How does a small protein grip a surface where charged side chains, which are costly to pull out of water, lie among hydrophobic ones? That is the problem facing an 88-residue minibinder whose target is the protein required for attachment to host cells from Rhodobacterales, or possibly one domain of it.

Target sequence: MKPVKTLILLASESRLRLCANAGVGKGVDEIAVRTIEEFDDISRRYADAPGQQRAAPGMAGHEFERPTSERRQKREDFATHVLEVTTEAFEAGGYDRLLIAAPPAMLGALRDEMSEKLKSVLLADLDKDLTKLPLADLPGHLEDIIAL

Starting binder: MSLKEKVYAVFARYEKQGYRIKLIAVSDTNIVFRIAKGNYYEVGNVWYVSKKKKWLYYLKGEPLQESKDPLVLVDKLLKKLIKKLEAQ

Backbone model:
Amino acid sequence: MKPVKTLILLASESRLRLCANAGVGKGVDEIAVRTIEEFDDISRRYADAPGQQRAAPGMAGHEFERPTSERRQKREDFATHVLEVTTEAFEAGGYDRLLIAAPPAMLGALRDEMSEKLKSVLLADLDKDLTKLPLADLPGHLEDIIAL
Amino acid sequence: MSLKEKVYAVFARYEKQGYRIKLIAVSDTNIVFRIAKGNYYEVGNVWYVSKKKKWLYYLKGEPLQESKDPLVLVDKLLKKLIKKLEAQ
Repeated sequence: MKPVKTLILLASESRLRLCANAGVGKGVDEIAVRTIEEFDDISRRYADAPGQQRAAPGMAGHEFERPTSERRQKREDFATHVLEVTTEAFEAGGYDRLLIAAPPAMLGALRDEMSEKLKSVLLADLDKDLTKLPLADLPGHLEDIIAL
Repeated sequence: MSLKEKVYAVFARYEKQGYRIKLIAVSDTNIVFRIAKGNYYEVGNVWYVSKKKKWLYYLKGEPLQESKDPLVLVDKLLKKLIKKLEAQ
């Protein structure tokens, strides 16, 4: 019987880590780490925007996005990139299933943007930010879902 | 009753049938559990999609399932996973 290969996506609002398990007892290997700053379109779009919105009293209209909507848009833009990277790795590595862990808002953005392909292979997800864990600690958080 | 307590109430009906069920995660957007019999187990995942305002689960080879009530999906999913466990 062939080992089941699992791709493990760990995401936060600013980082993604792709890890892999090659089968029972094979542990976890790290495949990729990316931060949000590595995506040029995001870095340019959300770089220090001058406060032109306060140039004069009675400033016409809303020349800037509110911090909450900018944070949500940035999260959605990053989620798109995370899913692109994840899809490429999934296809290239011949994985059978996907596991995702991310904090609630980021997990929501990922799920809203997921392709039907990724949905069809999603084993489970966890609403936890595991991106800062040492690799050695990861099995303790995943052991109820997959045999590592 | 909390969502966690309501989920455990759904589990209890199947635990009386001899299945072992462990709740792995439960939140406003996510319910994950493991159901086992003997040396075999299956994982259930029910999740909320804010754009749809509905809960979902997916099983390979079956249409996507959705409902506004996550407990309906947990119950349906348990029945499906039990069939898989009993088939080996």

All structures and outcomes here are predictions, with no experiment behind them. Each mutant changes the binder's parent sequence, meaning the best design so far, and replaces it only if it ranks higher.

## Mutant 1

Relative to the starting sequence, would I24M be expected to raise or lower binding?

Lower it, most likely. Methionine replaces a branched side chain in the binder's first strand, but neither version docks reliably, so contacts cannot explain the decline.

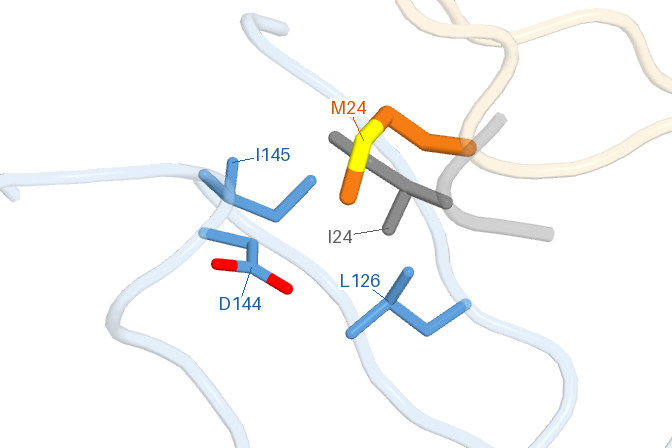
I24M near target L126, D144 and I145, with the old side chain gray, the new one orange and target residues blue. These views use one predicted model apiece and draw its polar contacts as dashes; the text goes by what most predictions agree on, which may be fewer bonds.

## Mutant 2

Would N30H be worth keeping?

No, predicted binding declines. A ring replaces an amide in the second strand, again with no dependable pose to interpret.

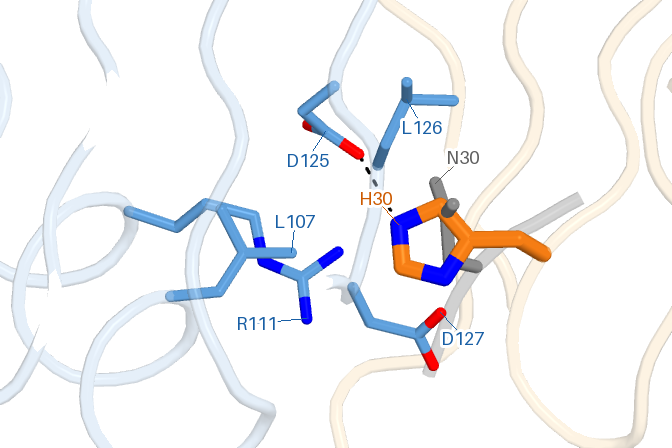
N30H with target L107, R111 and D125 to D127.

## Mutant 3

True or false: Y58A alters predicted binding very little.

False; it improves, and Y58A enters the parent sequence. The binder now adopts a credible pose, with this loop alanine against target S120. Perhaps tyrosine is too bulky to allow that approach.

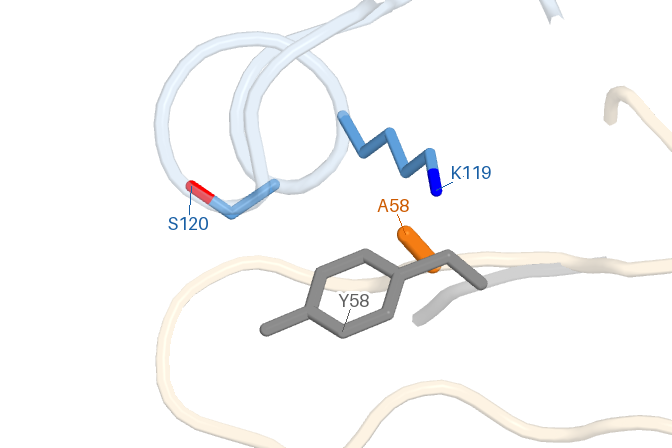
Y58A with target K119 and S120.

## Mutant 4

Is the I24Y mutant predicted to hold the target as well as its parent?

No, far less well. In the parent, I24 rests against target D144 and I145. With tyrosine there is no reliable pose, suggesting that the ring does not fit.

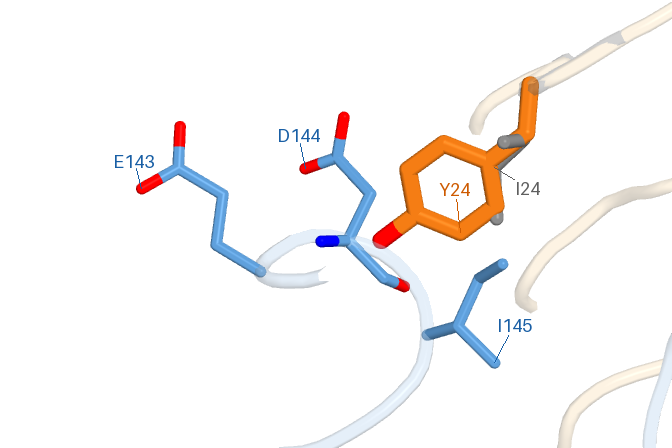
I24Y overlaid on the parent's pose, with target E143, D144 and I145.

## Mutant 5

Would I24Y together with K52Y be expected to raise or lower binding?

Lower it sharply, most likely. Replacing loop residue K52 removes a positive charge near target K119, yet the mutant has no convincing placement. I24Y is damaging alone, so the effect of K52Y remains unknown.

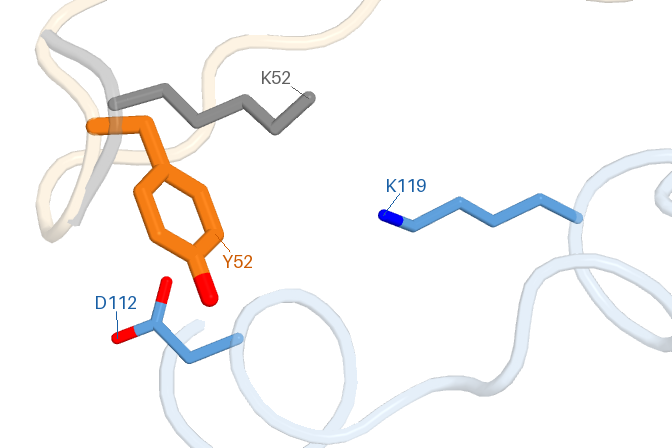
K52Y overlaid on the parent's pose, with target D112 and K119.

## Mutant 6

Is N30E worth adopting?

No, modelled binding declines steeply. N30 hydrogen-bonds to both the backbone and side chain of target D125, whereas the mutant has no trustworthy pose. Glutamate lacks the amide's donor group and probably repels that aspartate.

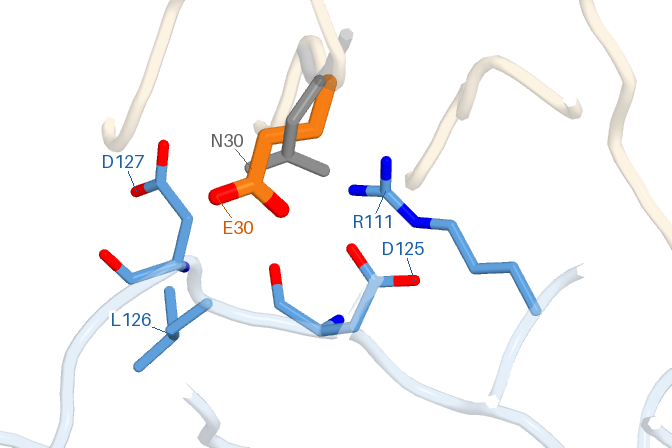
N30E overlaid on the parent's pose, with target R111 and D125 to D127.

## Mutant 7

True or false: N30T makes little difference to predicted binding.

False; it improves greatly, and N30T is carried forward. Threonine trades the hydrogen bonds to target D125 for one to target R111, while binder S27 gains one to target D127. Compact and beta-branched, it may suit this strand better than asparagine, histidine or glutamate.

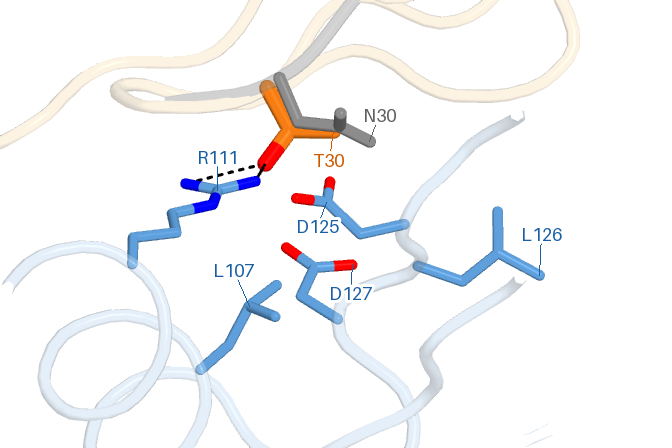
N30T with target L107, R111 and D125 to D127.

## Mutant 8

With I24M added to this new parent, does the binder hold on as well as before?

No, its predicted hold is much weaker. The packing of I24 on target D144 and I145 gives way to an uncertain pose. Methionine is also hydrophobic, so shape seems to matter here.

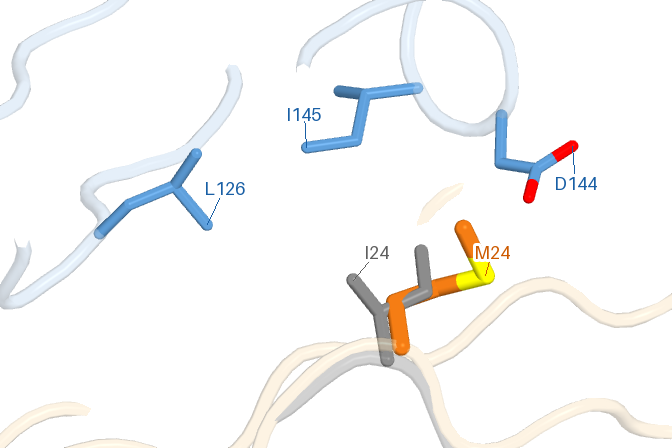
I24M with target L126, D144 and I145.

## Mutant 9

Should V43L be expected to raise or lower binding?

Lower it, most likely by a wide margin. V43, in the third strand, sits against target L123 and I145, while the leucine version fails to dock reliably. Its extra reach may crowd a close fit.

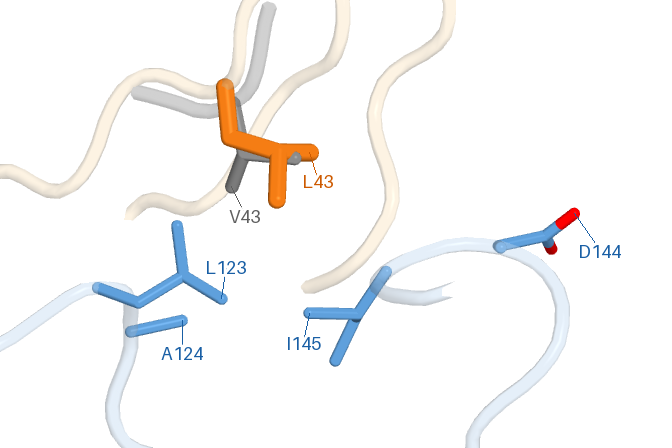
V43L with target L123, A124, D144 and I145.

## Mutant 10

Would A25V plus Y41M be worth keeping?

No, predicted binding falls heavily. First-strand position 25 only grazes target L126 either way. In the third strand, Y41 hydrogen-bonds to the backbone of target I145, whereas methionine merely brushes that residue and its neighbor D144. Binder K22 also loses its packing on target D144, and binder S27 its bond to target D127. The missing hydroxyl is a plausible cause, but neither change is tested alone.

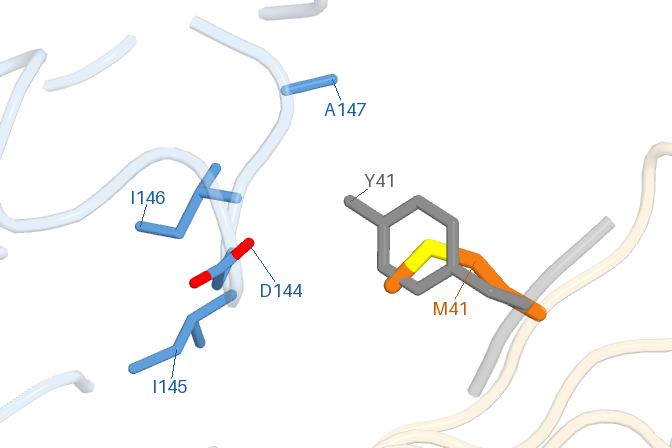
Y41M with target D144 to A147.

## Mutant 11

True or false: K52D with L64D leaves predicted binding nearly unchanged.

False; it deteriorates. These loop changes remove K52's like charge near target K119 and replace L64's packing on that lysine with a salt bridge. However, D64 lies near the similarly negative target E116. Binder A58 gains contact with target K119 as binder L56 loses it. Repulsion and lost packing may outweigh the gains, though the two changes cannot be separated.

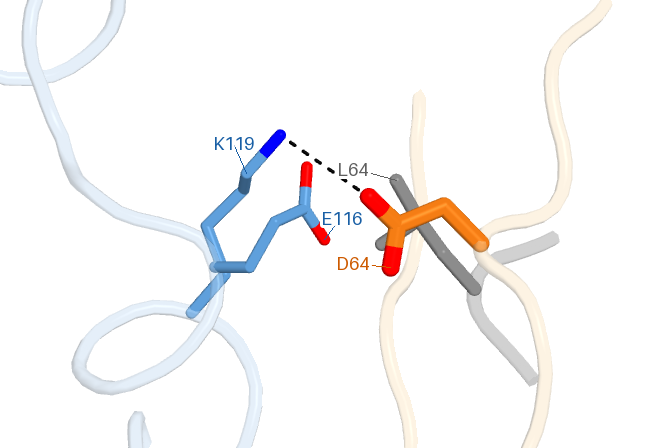
L64D with target E116 and K119.

## Mutant 12

Does a mutant carrying T29E and L64Y hold the target as well as its parent?

No, it is predicted to hold far less well. Y64 reaches beyond leucine's contact with target K119, hydrogen-bonding to target E116 and packing on it and S120. But loop position 29 keeps only its backbone bond to target R111, and binder S27 loses its bond to target D127. Those losses may dominate, although either change could be responsible.

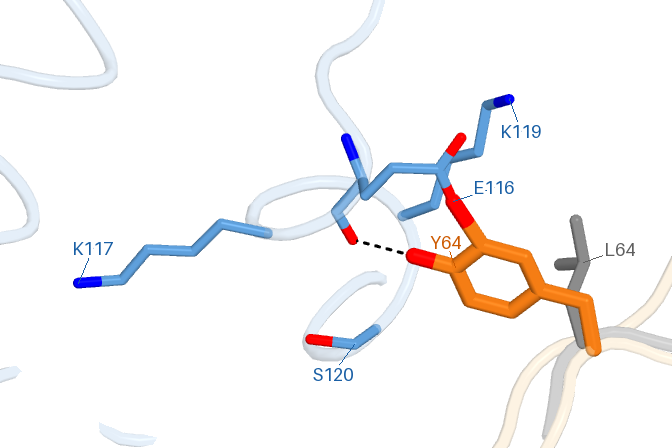
L64Y with target E116, K117, K119 and S120.

## Mutant 13

Would I24H with Y48W be expected to raise or lower binding?

Lower it greatly, most likely. In the parent, I24 lies against target D144 and I145, and third-strand Y48 lightly touches target R111. The mutant has no dependable pose. A poorly fitting ring at position 24 would echo I24Y, but tryptophan may contribute too.

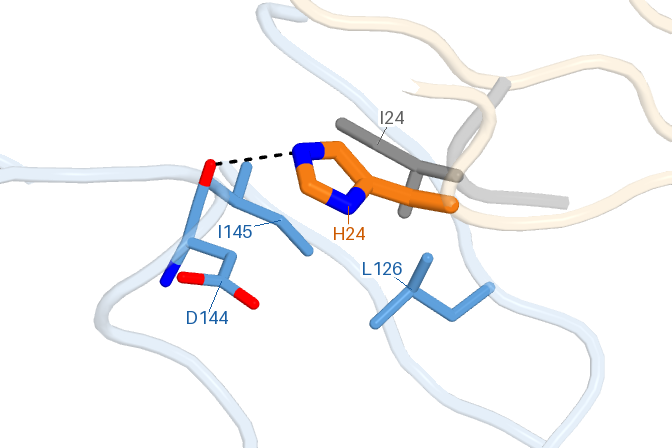
I24H with target L126, D144 and I145.

## Mutant 14

Is L64K alone worth adopting?

No, computed binding drops sharply. Lysine exchanges packing on target K119 for a salt bridge with target E116, and binder S50 gains a hydrogen bond to target D112. The new ion pair may be too little compensation for leucine's nonpolar contact.

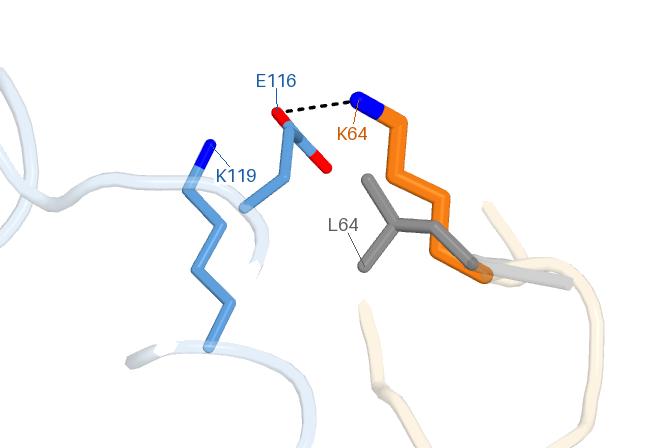
L64K with target E116 and K119.

## Mutant 15

True or false: L56Q with K84I has little effect on predicted binding.

False; it improves greatly, and both join the parent sequence. In the fourth strand, Q56 hydrogen-bonds to target K119 where leucine only packs. Binder A58 now contacts that lysine too, and binder K52 no longer sits near it. Position 84, in the second helix, makes no lasting target contact either way. Glutamine is thus the likelier contributor, but no mutant isolates it.

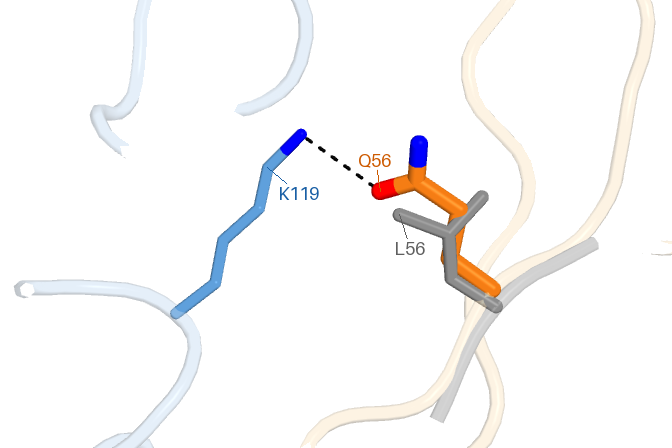
L56Q with target K119.

## Mutant 16

Does the Y41E mutant hold on as well as its parent?

No, its modelled hold is weaker. The hydrogen bond to the backbone of target I145 disappears, and glutamate finds no steady partner. Binder K22 and V43 also lose their packing on target D144 and I145, respectively, suggesting that tyrosine steadies this patch.

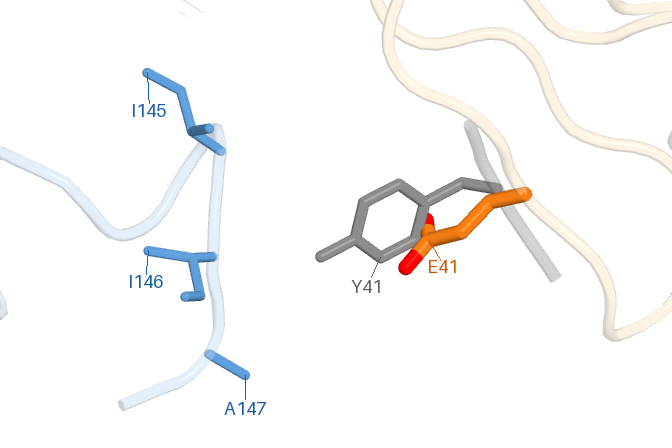
Y41E with target I145, I146 and A147.

## Mutant 17

Would I24V be expected to raise or lower binding?

Neither; it likely leaves binding about the same, so I24 stays. Valine preserves the packing on target D144 and I145, and binder V32 gains contact with target A124. The beta-branching shared with isoleucine may explain the tolerance.

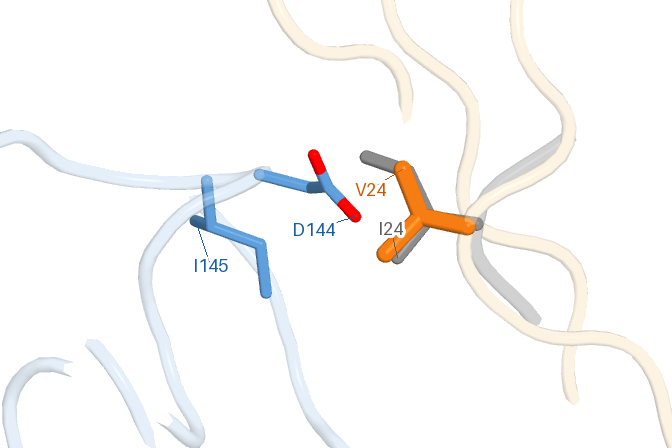
I24V with target D144 and I145.

## What the target wants

The best design carries N30T, L56Q, Y58A and K84I. Its interface is confidently predicted and ranks far above the start.

Final binder: MSLKEKVYAVFARYEKQGYRIKLIAVSDTTIVFRIAKGNYYEVGNVWYVSKKKKWQYALKGEPLQESKDPLVLVDKLLKKLIKILEAQ

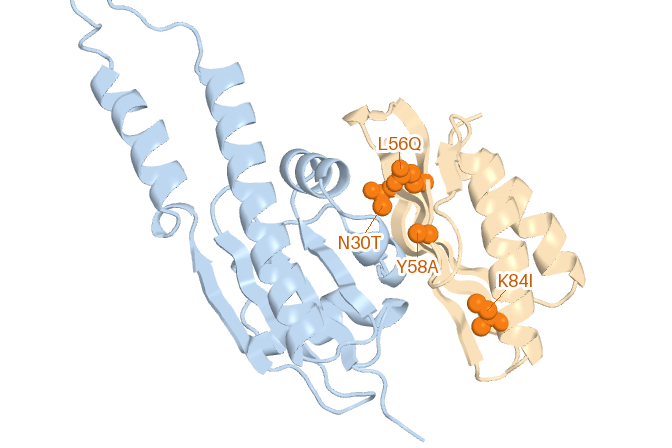
The final complex, with the target pale blue, the binder pale orange and side chains that differ from the start as orange spheres.

Around target L123, D144 and I145, the predictions favor compact, beta-branched hydrophobic residues: isoleucine or valine at binder position 24, and valine at 43. Methionine or rings at 24, and leucine at 43, are best avoided. Beside them, binder K22 forms a salt bridge with target D144, while binder R34 and Y41 hydrogen-bond to the target backbone. Both mutants that replace Y41 rank lower.

Near target R111, the models favor small hydrogen-bonding side chains, with binder T29 and T30 engaging the arginine and binder S27 reaching target D127. Histidine and glutamate are disfavored at 30. Binder W47 lies across target R111, K119 and L122, and the binder's S50 and K51 hold target D112 through backbone hydrogen bonds.

Around target K119, the predictions favor uncharged partners: alanine at binder position 58, probably glutamine at 56, and leucine at 64, which rests on target E116 in the final model. Bulk at 58 and charge at 64 are best avoided, even when that charge offers a salt bridge.